# Shaping a Minibinder for a MarR Family Regulator

The target is a DNA-binding MarR family transcriptional regulator from Weissella soli: MENQNRELAEHVFQLTFEMMSILTKVAAEHDFSLTQLRLLGILRDRSPKMGEVANYLGLDKSSITGIITRSEKRGLVVRTPAPDDKRALIVSLTEKGQALDNEIMSQLLAIEAKYEVHLTVTEREQLHLLLHKFMNGNVDQNDLGRG

The starting design is a 94-residue minibinder: SLAYHEKLVILADAAPALPRIVFNEMHKFISENLDDIRREFGRLEDPEMKELAKEVFAAIVRFKDNRTEETFNELVEVLRERGRRLQELYDELN

Modelled complex:
């Protein structure tokens, strides 16, 4: 059991680094840093405040301000006053930013599909469920195992 | 952008916790992307960034050509010190 757990953890980290290599190549193709690419993903479906973006990316405030400023200079994002607090700024994709994000997302989906060709429909459904539990898991409490 | 370099710095930061996995992944990444890494560094214009990139790239080549624990540890140290400084300068000036 301990050897199986070590092997799973090693495969998870190996997969993580392989996916990062794919993201690196896509980012470089579009003249992005990896962090800028992650920023587009966060902004895809929301317009968070500057502090929220920092939390999502796990970066300090000075680092996130620089990344957003560079993205704004490229015409990809815009900072505007928050509706609920005019002293706070929210960050949104521009039309150019949305178009570029759509292009990048198409590239990533095409690459991801190549990994799925080796799985049956049933296996893909099971993997989706297991990844969801792994990433987001509120494992149901049991009488003995809740820590 | 310095996306290839950024990944190398991230790998170097993970090396103390995951040395065997990072050793293999870093060598694979470098071997598969050496030309892209060289091209990325070759676009740098600032003299200080060029000098830092030269130091980082020399360590990259040494590890690529001689895959040992010694060359790996050297590259990790260079990335975590000189490579991080390179990334900071790039972010400041761009």
């Amino acid at each position: 059991m301990e050897n199986q757990n070590r092997e799973l953890a090693e495969h998870v980290f190996q997969l993580t680094f392989e996916m990062m290599s794919i993201l690196t190549k896509v980012a470089a193709e579009h003249d992005f840093s990896l962090t800028q690419l992650r920023l587009l993903g966060i902004l895809r479906d929301r317009s968070p405040k500057m502090g929220e973006v920092a939390n999502y990316l796990g970066l300090d405030k000075s680092s996130i301000t620089g990344i957003i400023t560079r993205s704004e200079k490229r015409g990809l994002v815009v900072r505007t006053p928050a509706p609920d607090d005019k002293r706070a700024l929210i960050v949104s994709l521009t039309e150019k930013g949305q178009a570029l994000d759509n292009e990048i997302m198409s590239q990533l989906l095409a690459i991801e599909a190549k990994y799925e060709v080796h799985l049956t429909v049933t296996e893909r459904e099971q993997l989706h469920l297991l990844l969801h539990k792994f990433m987001n898991g509120n494992v149901d409490q049991n009488d003995l195992g809740r820590g | 952008s310095l996306a290839y370099h950024e990944k190398l710095v991230i790998l170097a930061d993970a090396a103390p916790a995951l040395p065997r996995i990072v050793f293999n992944e870093m060598h694979k990444f470098i071997s598969e992307n050496l030309d892209d890494i060289r091209r990325e560094f070759g676009r740098l214009e600032d003299p200080e960034m060029k000098e830092l990139a030269k130091e980082v790239f020399a360590a990259i080549v040494r590890f690529k050509d001689n895959r040992t624990e010694e060359t790996f540890n050297e590259l990790v140290e260079v990335l975590r010190e000189r490579g991080r400084r390179l990334q900071e300068l790039y972010d400041e000036l761009n």

The site runs along a helical stretch of the target, where nonpolar Phe13, Phe17 and Met20 lie among Glu10, Glu18, Ser21 and Thr24. It continues through a loop, Asp31 to Ser33, into Leu34 and Thr35 at the start of the next helix. The binder meets it mainly with helices 1 and 2.

All structures and effects described here come from computation, not experiment. Each trial alters the best design so far and is compared with it.

## The target loop and the outer edge

Trial 1 makes the change E6F in binder helix 1. Glu6 rests against target Ser33 and Leu34, and hydrogen-bonds to the backbone of Leu34 and Thr35 and to the Thr35 side chain. From what the model says, E6F likely diminishes binding, and it is dropped. No reliable bound arrangement emerges, plausibly because a phenyl ring cannot replace a carboxylate's hydrogen bonds.

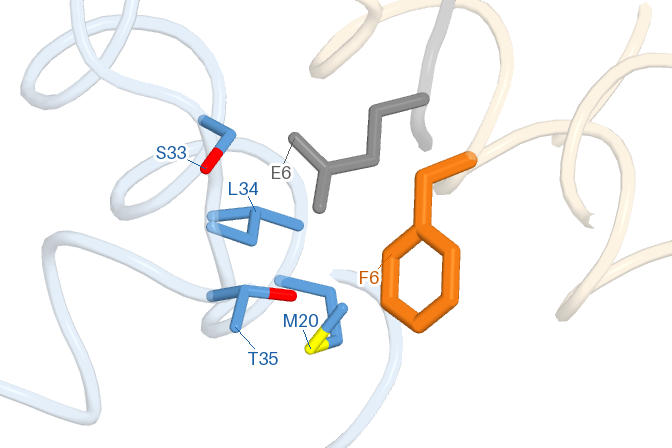
E6F is shown with the old side chain in gray, the new one in orange, and target Met20, Ser33, Leu34 and Thr35 in blue. Only one of the repeated predictions is pictured each time, with dashes for its possible hydrogen bonds; only those that persist from model to model count as bonds in the text.

Trial 2 makes E92R in binder helix 4, where Glu92 has no consistent target contact. The change is predicted to leave the binder about as sticky as before, and it is not kept. Arg92 only grazes target Ser62, which suggests a peripheral position.

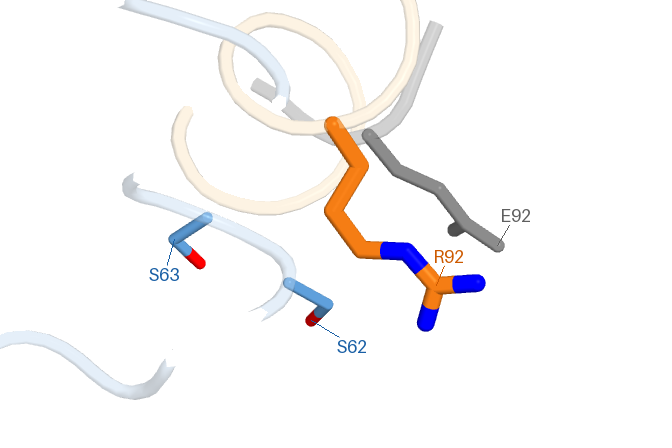
E92R is shown near target Ser62 and Ser63, with the old binder laid onto the new pose.

## The nonpolar patch and its surroundings

Trial 3 makes L11M in binder helix 1, where Leu11 lies against target Phe17. Under L11M, predicted affinity moves upward, and the change is carried forward. Met11 touches the same ring, while binder Leu18 loses its contact with it. Flexible, unbranched methionine may fit more comfortably, though the contacts alone do not explain the gain.

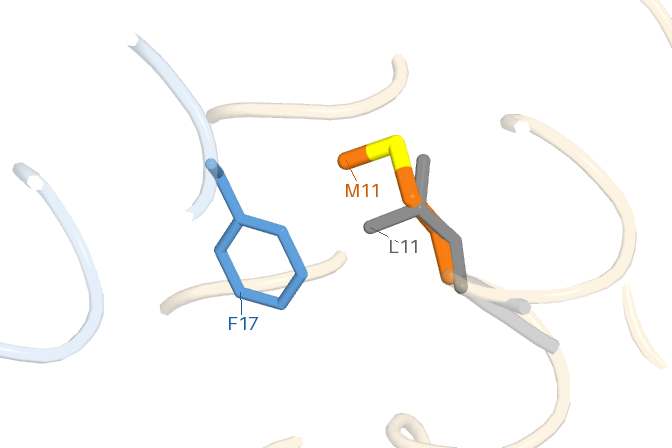
L11M is shown beside target Phe17.

Trial 4 combines H5L/N33Y/V76L, in binder helices 1, 2 and 4. None of the old residues touches the target consistently. For this variant, the modelled interface binds better, and all three changes join the best design so far. Tyr33 brushes target Ser21, and neither leucine gains a lasting contact. The changes might stabilize the binder itself, but none can be credited separately.

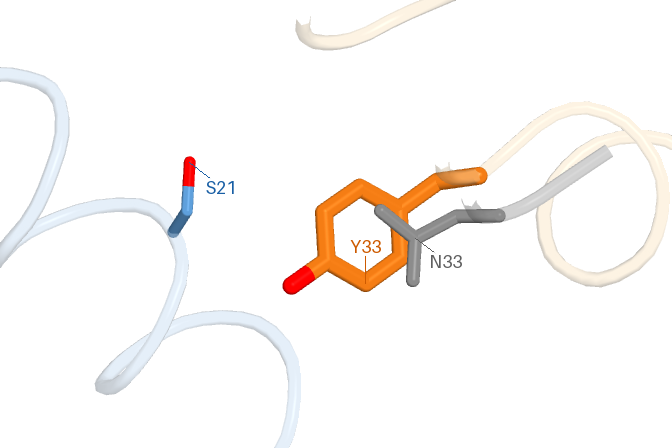
N33Y is shown beside target Ser21.

## Polar and aromatic contacts along helices 1 and 2

Trial 5 makes R20L/F29Y/Y33F in binder helix 2. Arg20 forms a salt bridge with target Glu10 but also sits near the like charge of target Arg6. Phe29 leans on target Ser21, which Tyr33 just reaches. Predicted binding deteriorates sharply, and the variant is discarded. The model cannot place it with confidence, and the three effects cannot be separated.

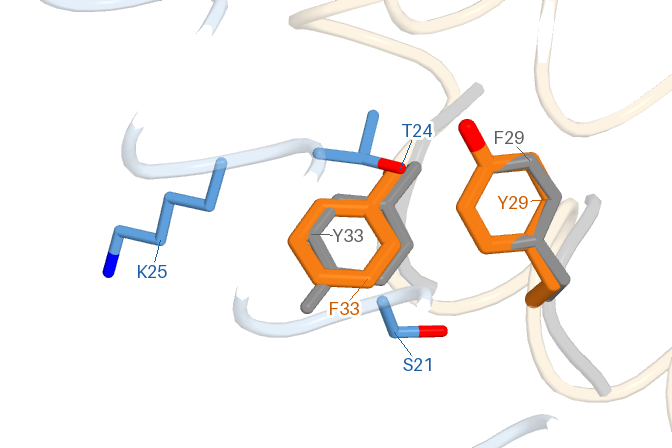
F29Y/Y33F is shown with target Ser21, Thr24 and Lys25.

Trial 6 makes E6Q/R20D/N94R. Binder Glu6 hydrogen-bonds to target Leu34 and Thr35, Arg20 pairs with target Glu10, and the terminal Asn94 grazes target Arg70. The variant shows greatly reduced binding in the prediction and is set aside. Its placement is uncertain. Glutamine may accept hydrogen bonds less strongly than glutamate, and Asp20 may repel Glu10.

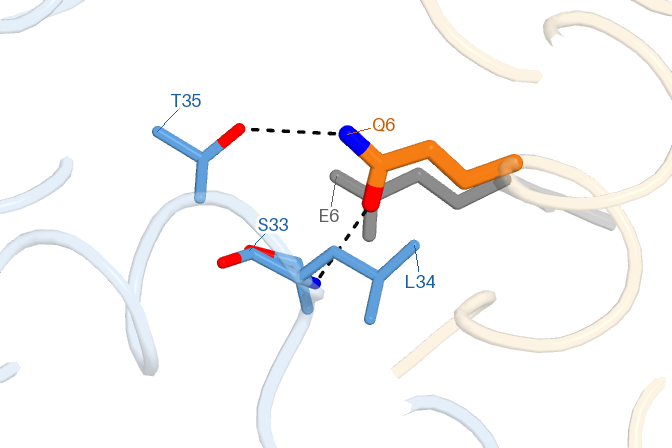
E6Q is shown with target Ser33, Leu34 and Thr35.

Trial 7 makes K7R/R20W/F29S. Lys7, in binder helix 1, lies across target Met20, Ser21 and Thr24, hydrogen-bonding to Ser21 and the Phe17 backbone. Binder Arg20 and Phe29 meet target Glu10 and Ser21, respectively. According to the model, the combination likely weakens binding severely, so it is dropped. No dependable complex results. Bulkier residues at 7 and 20, or the missing ring at 29, could be responsible.

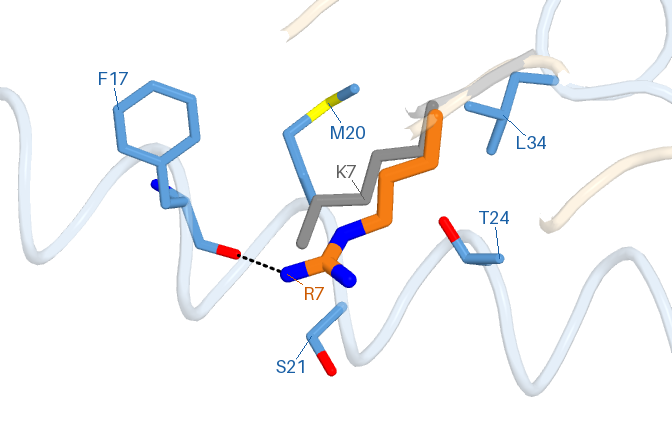
K7R is shown among target Phe17, Met20, Ser21, Thr24 and Leu34.

Trial 8 makes K28Q in binder helix 2, where Lys28 forms a salt bridge with target Glu18. The change is predicted to render the binder far less sticky, and lysine stays. Gln28 has no stable target contact. Because this change stands alone, it points to the charge pair as an important anchor.

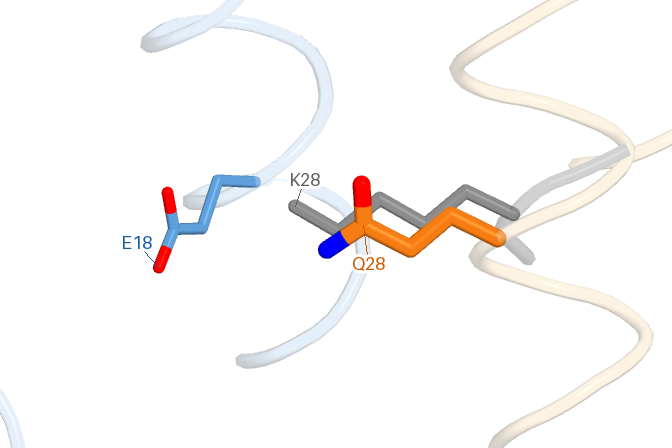
K28Q is shown beside target Glu18.

Trial 9 makes Y4L in binder helix 1, where Tyr4 covers target Thr24 and Ala28. Under Y4L, computed affinity moves steeply downward, and tyrosine is retained. The variant finds no convincing position on the target. A broad ring probably covers these small side chains in a way that leucine cannot.

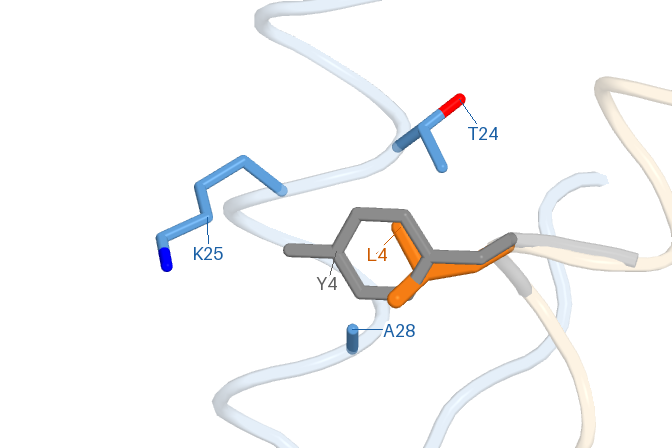
Y4L is shown with target Thr24, Lys25 and Ala28.

Trial 10 makes Y4M/E6F/R20E. The old residues meet the target at Thr24 and Ala28, at Leu34 and Thr35, and at Glu10, respectively. The modelled interface binds far worse, and the changes are discarded. The bound arrangement is unresolved. E6F is already unfavorable alone, and losing the tyrosine ring or placing an acid near Glu10 may add to the cost.

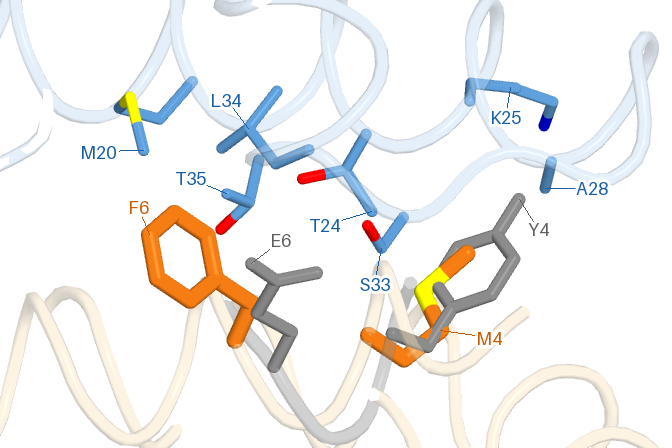
Y4M/E6F is shown with target residues including Thr24, Ala28, Leu34 and Thr35.

Trial 11 makes Y4R/I10R/R43L. In binder helix 1, Tyr4 covers target Thr24 and Ala28, and Ile10 touches target Met20. Arg43, in helix 2, skims target Asp31. Binding is expected to deteriorate greatly, and the variant is not kept. The model gives no trustworthy placement, perhaps because two charged side chains now occupy positions used for nonpolar packing.

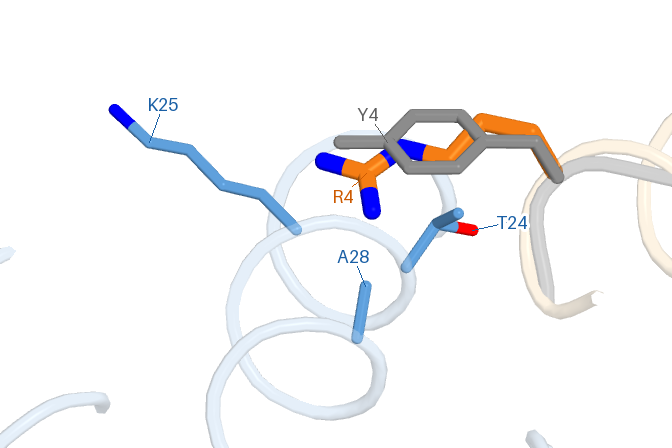
Y4R is shown near target Thr24, Lys25 and Ala28, with the variant laid onto the earlier design's pose.

Trial 12 makes E6Y, replacing the binder glutamate that hydrogen-bonds to target Leu34 and Thr35. The variant shows much reduced binding in the model, and Glu6 stays. As with phenylalanine, no clear complex emerges. Backbone NH groups at the start of a helix often welcome a carboxylate, which may explain why neither ring serves here.

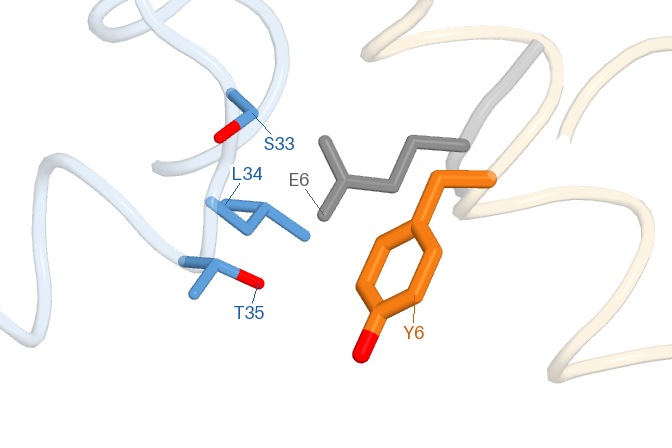
E6Y is shown with target Ser33, Leu34 and Thr35.

Trial 13 makes R20S, replacing the binder arginine near target Glu10 and Arg6. From what the model says, R20S likely has little effect on binding, and the best design so far keeps Arg20. Ser20 makes no lasting contact. Attraction to Glu10 may be offset by repulsion from Arg6, so losing this salt bridge is unlikely by itself to explain the earlier combined results.

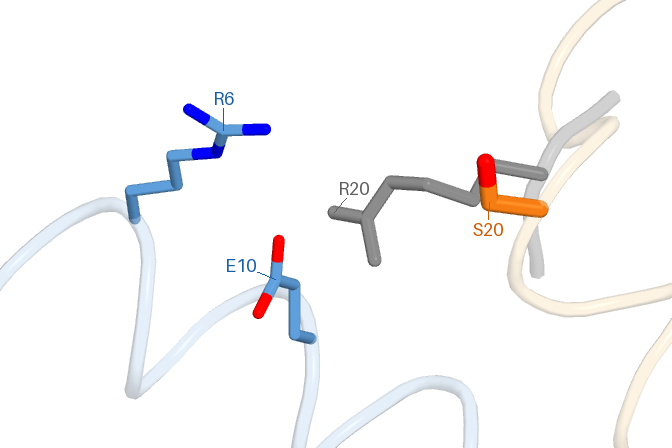
R20S is shown with target Arg6 and Glu10.

Trial 14 makes R20F/I21L/K28R in binder helix 2. Arg20 and Lys28 pair with target Glu10 and Glu18, while Ile21 sits against target Glu10, Phe13 and Phe17. Together the changes are predicted to make the binder much less sticky, and they are dropped. Phe20 has no consistent partner, Leu21 keeps only the two rings, and Arg28 grazes target Gln14 instead of pairing with Glu18. That lost pair is a plausible cause, given K28Q.

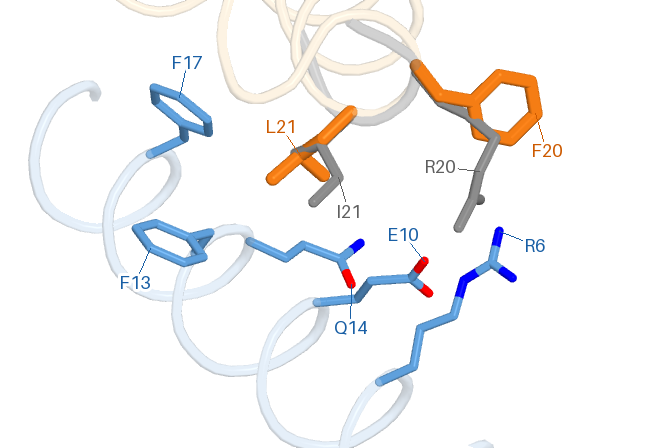
R20F/I21L is shown with target Arg6, Glu10, Phe13, Gln14 and Phe17.

## From the target loop to the middle of the site

Trial 15 makes S1Q/E6Y/K7Y. The binder's terminal Ser1 hydrogen-bonds to target Asp31 and Phe32, Glu6 to target Leu34 and Thr35, and Lys7 to target Phe17 and Ser21. Under these changes, predicted affinity falls a long way, and none is kept. The variant cannot be placed reliably. E6Y alone could account for this, so the trial says little about the other two changes.

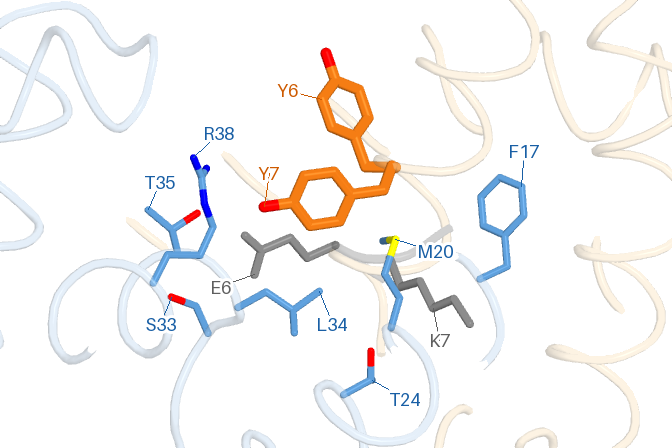
E6Y/K7Y is shown near target Phe17, Met20, Thr24, Leu34 and Thr35, with the variant laid onto the earlier design's pose.

Trial 16 makes K28Y, replacing the binder lysine that pairs with target Glu18. For this variant, the computed interface binds far worse, and Lys28 remains. No well-defined complex appears. Like glutamine, tyrosine lacks the positive charge that Glu18 seems to favor.

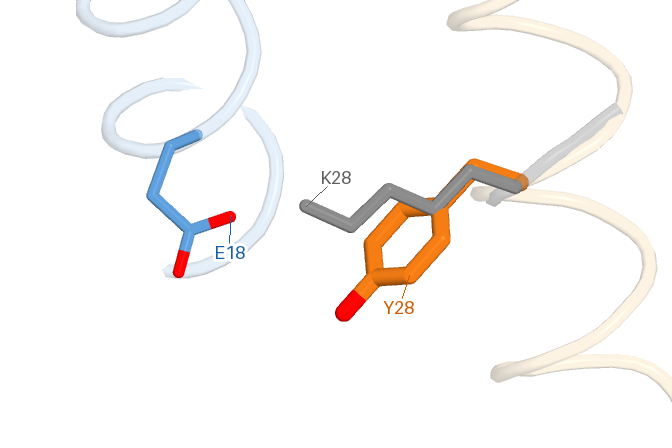
K28Y is shown beside target Glu18.

Trial 17 makes K7F. Binder Lys7 stretches over target Met20, Ser21 and Thr24, with hydrogen bonds to Ser21 and the Phe17 backbone. For the K7F variant, predicted binding improves greatly, and the change is kept. Phe7 gives up the hydrogen bonds but nestles among target Phe17, Met20, Ser21, Thr24 and Leu34. The ring probably fills this largely nonpolar hollow without the cost of burying a charge. Arginine and tyrosine appear here only alongside other changes, so their own effects are unknown.

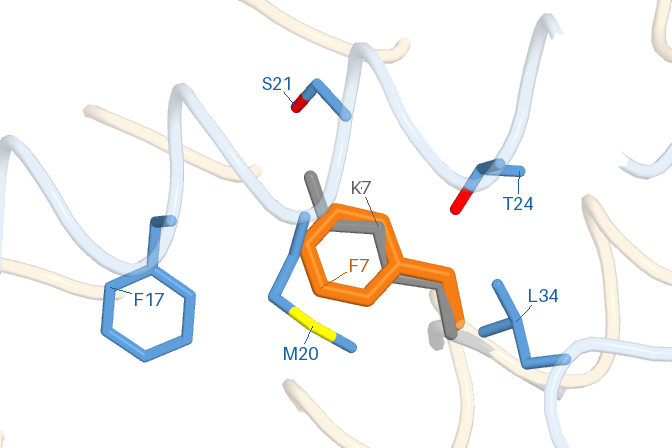
K7F is shown among target Phe17, Met20, Ser21, Thr24 and Leu34.

## The whole interface

The best design overall carries H5L/K7F/L11M/N33Y/V76L and is predicted to bind far better than the start, with a confidently modelled interface: SLAYLEFLVIMADAAPALPRIVFNEMHKFISEYLDDIRREFGRLEDPEMKELAKEVFAAIVRFKDNRTEETFNELLEVLRERGRRLQELYDELN

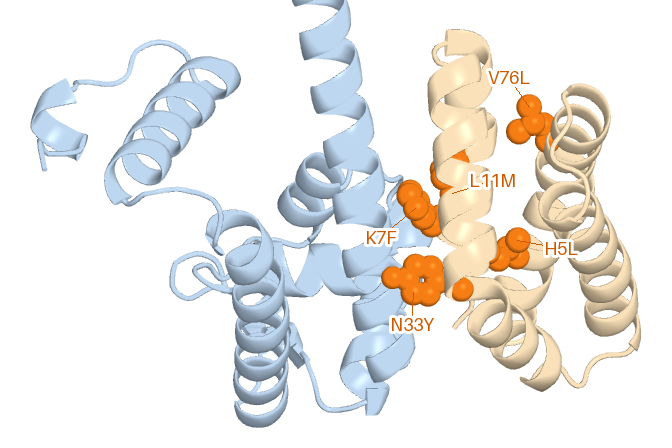
The final complex is shown with the target in pale blue, the binder in pale orange, and side chains that differ from the start as orange spheres.

The predictions favor a nonpolar center held between polar anchors. At the center, they prefer phenylalanine at binder position 7 and methionine at 11, both against target Phe17, and tyrosine at 4 over target Thr24 and Ala28. Binder Leu18, Ile21 and Phe29 extend the packing, and Tyr33 now rests on target Lys25, although none of these four is tested alone.

The favored anchors are glutamate at binder position 6, hydrogen-bonded to target Leu34 and Thr35, and lysine at 28, paired with target Glu18. By contrast, position 20 tolerates serine and position 92 tolerates arginine. The predictions argue against an aromatic ring at 6, a neutral residue at 28, and trading the ring at 4 for leucine.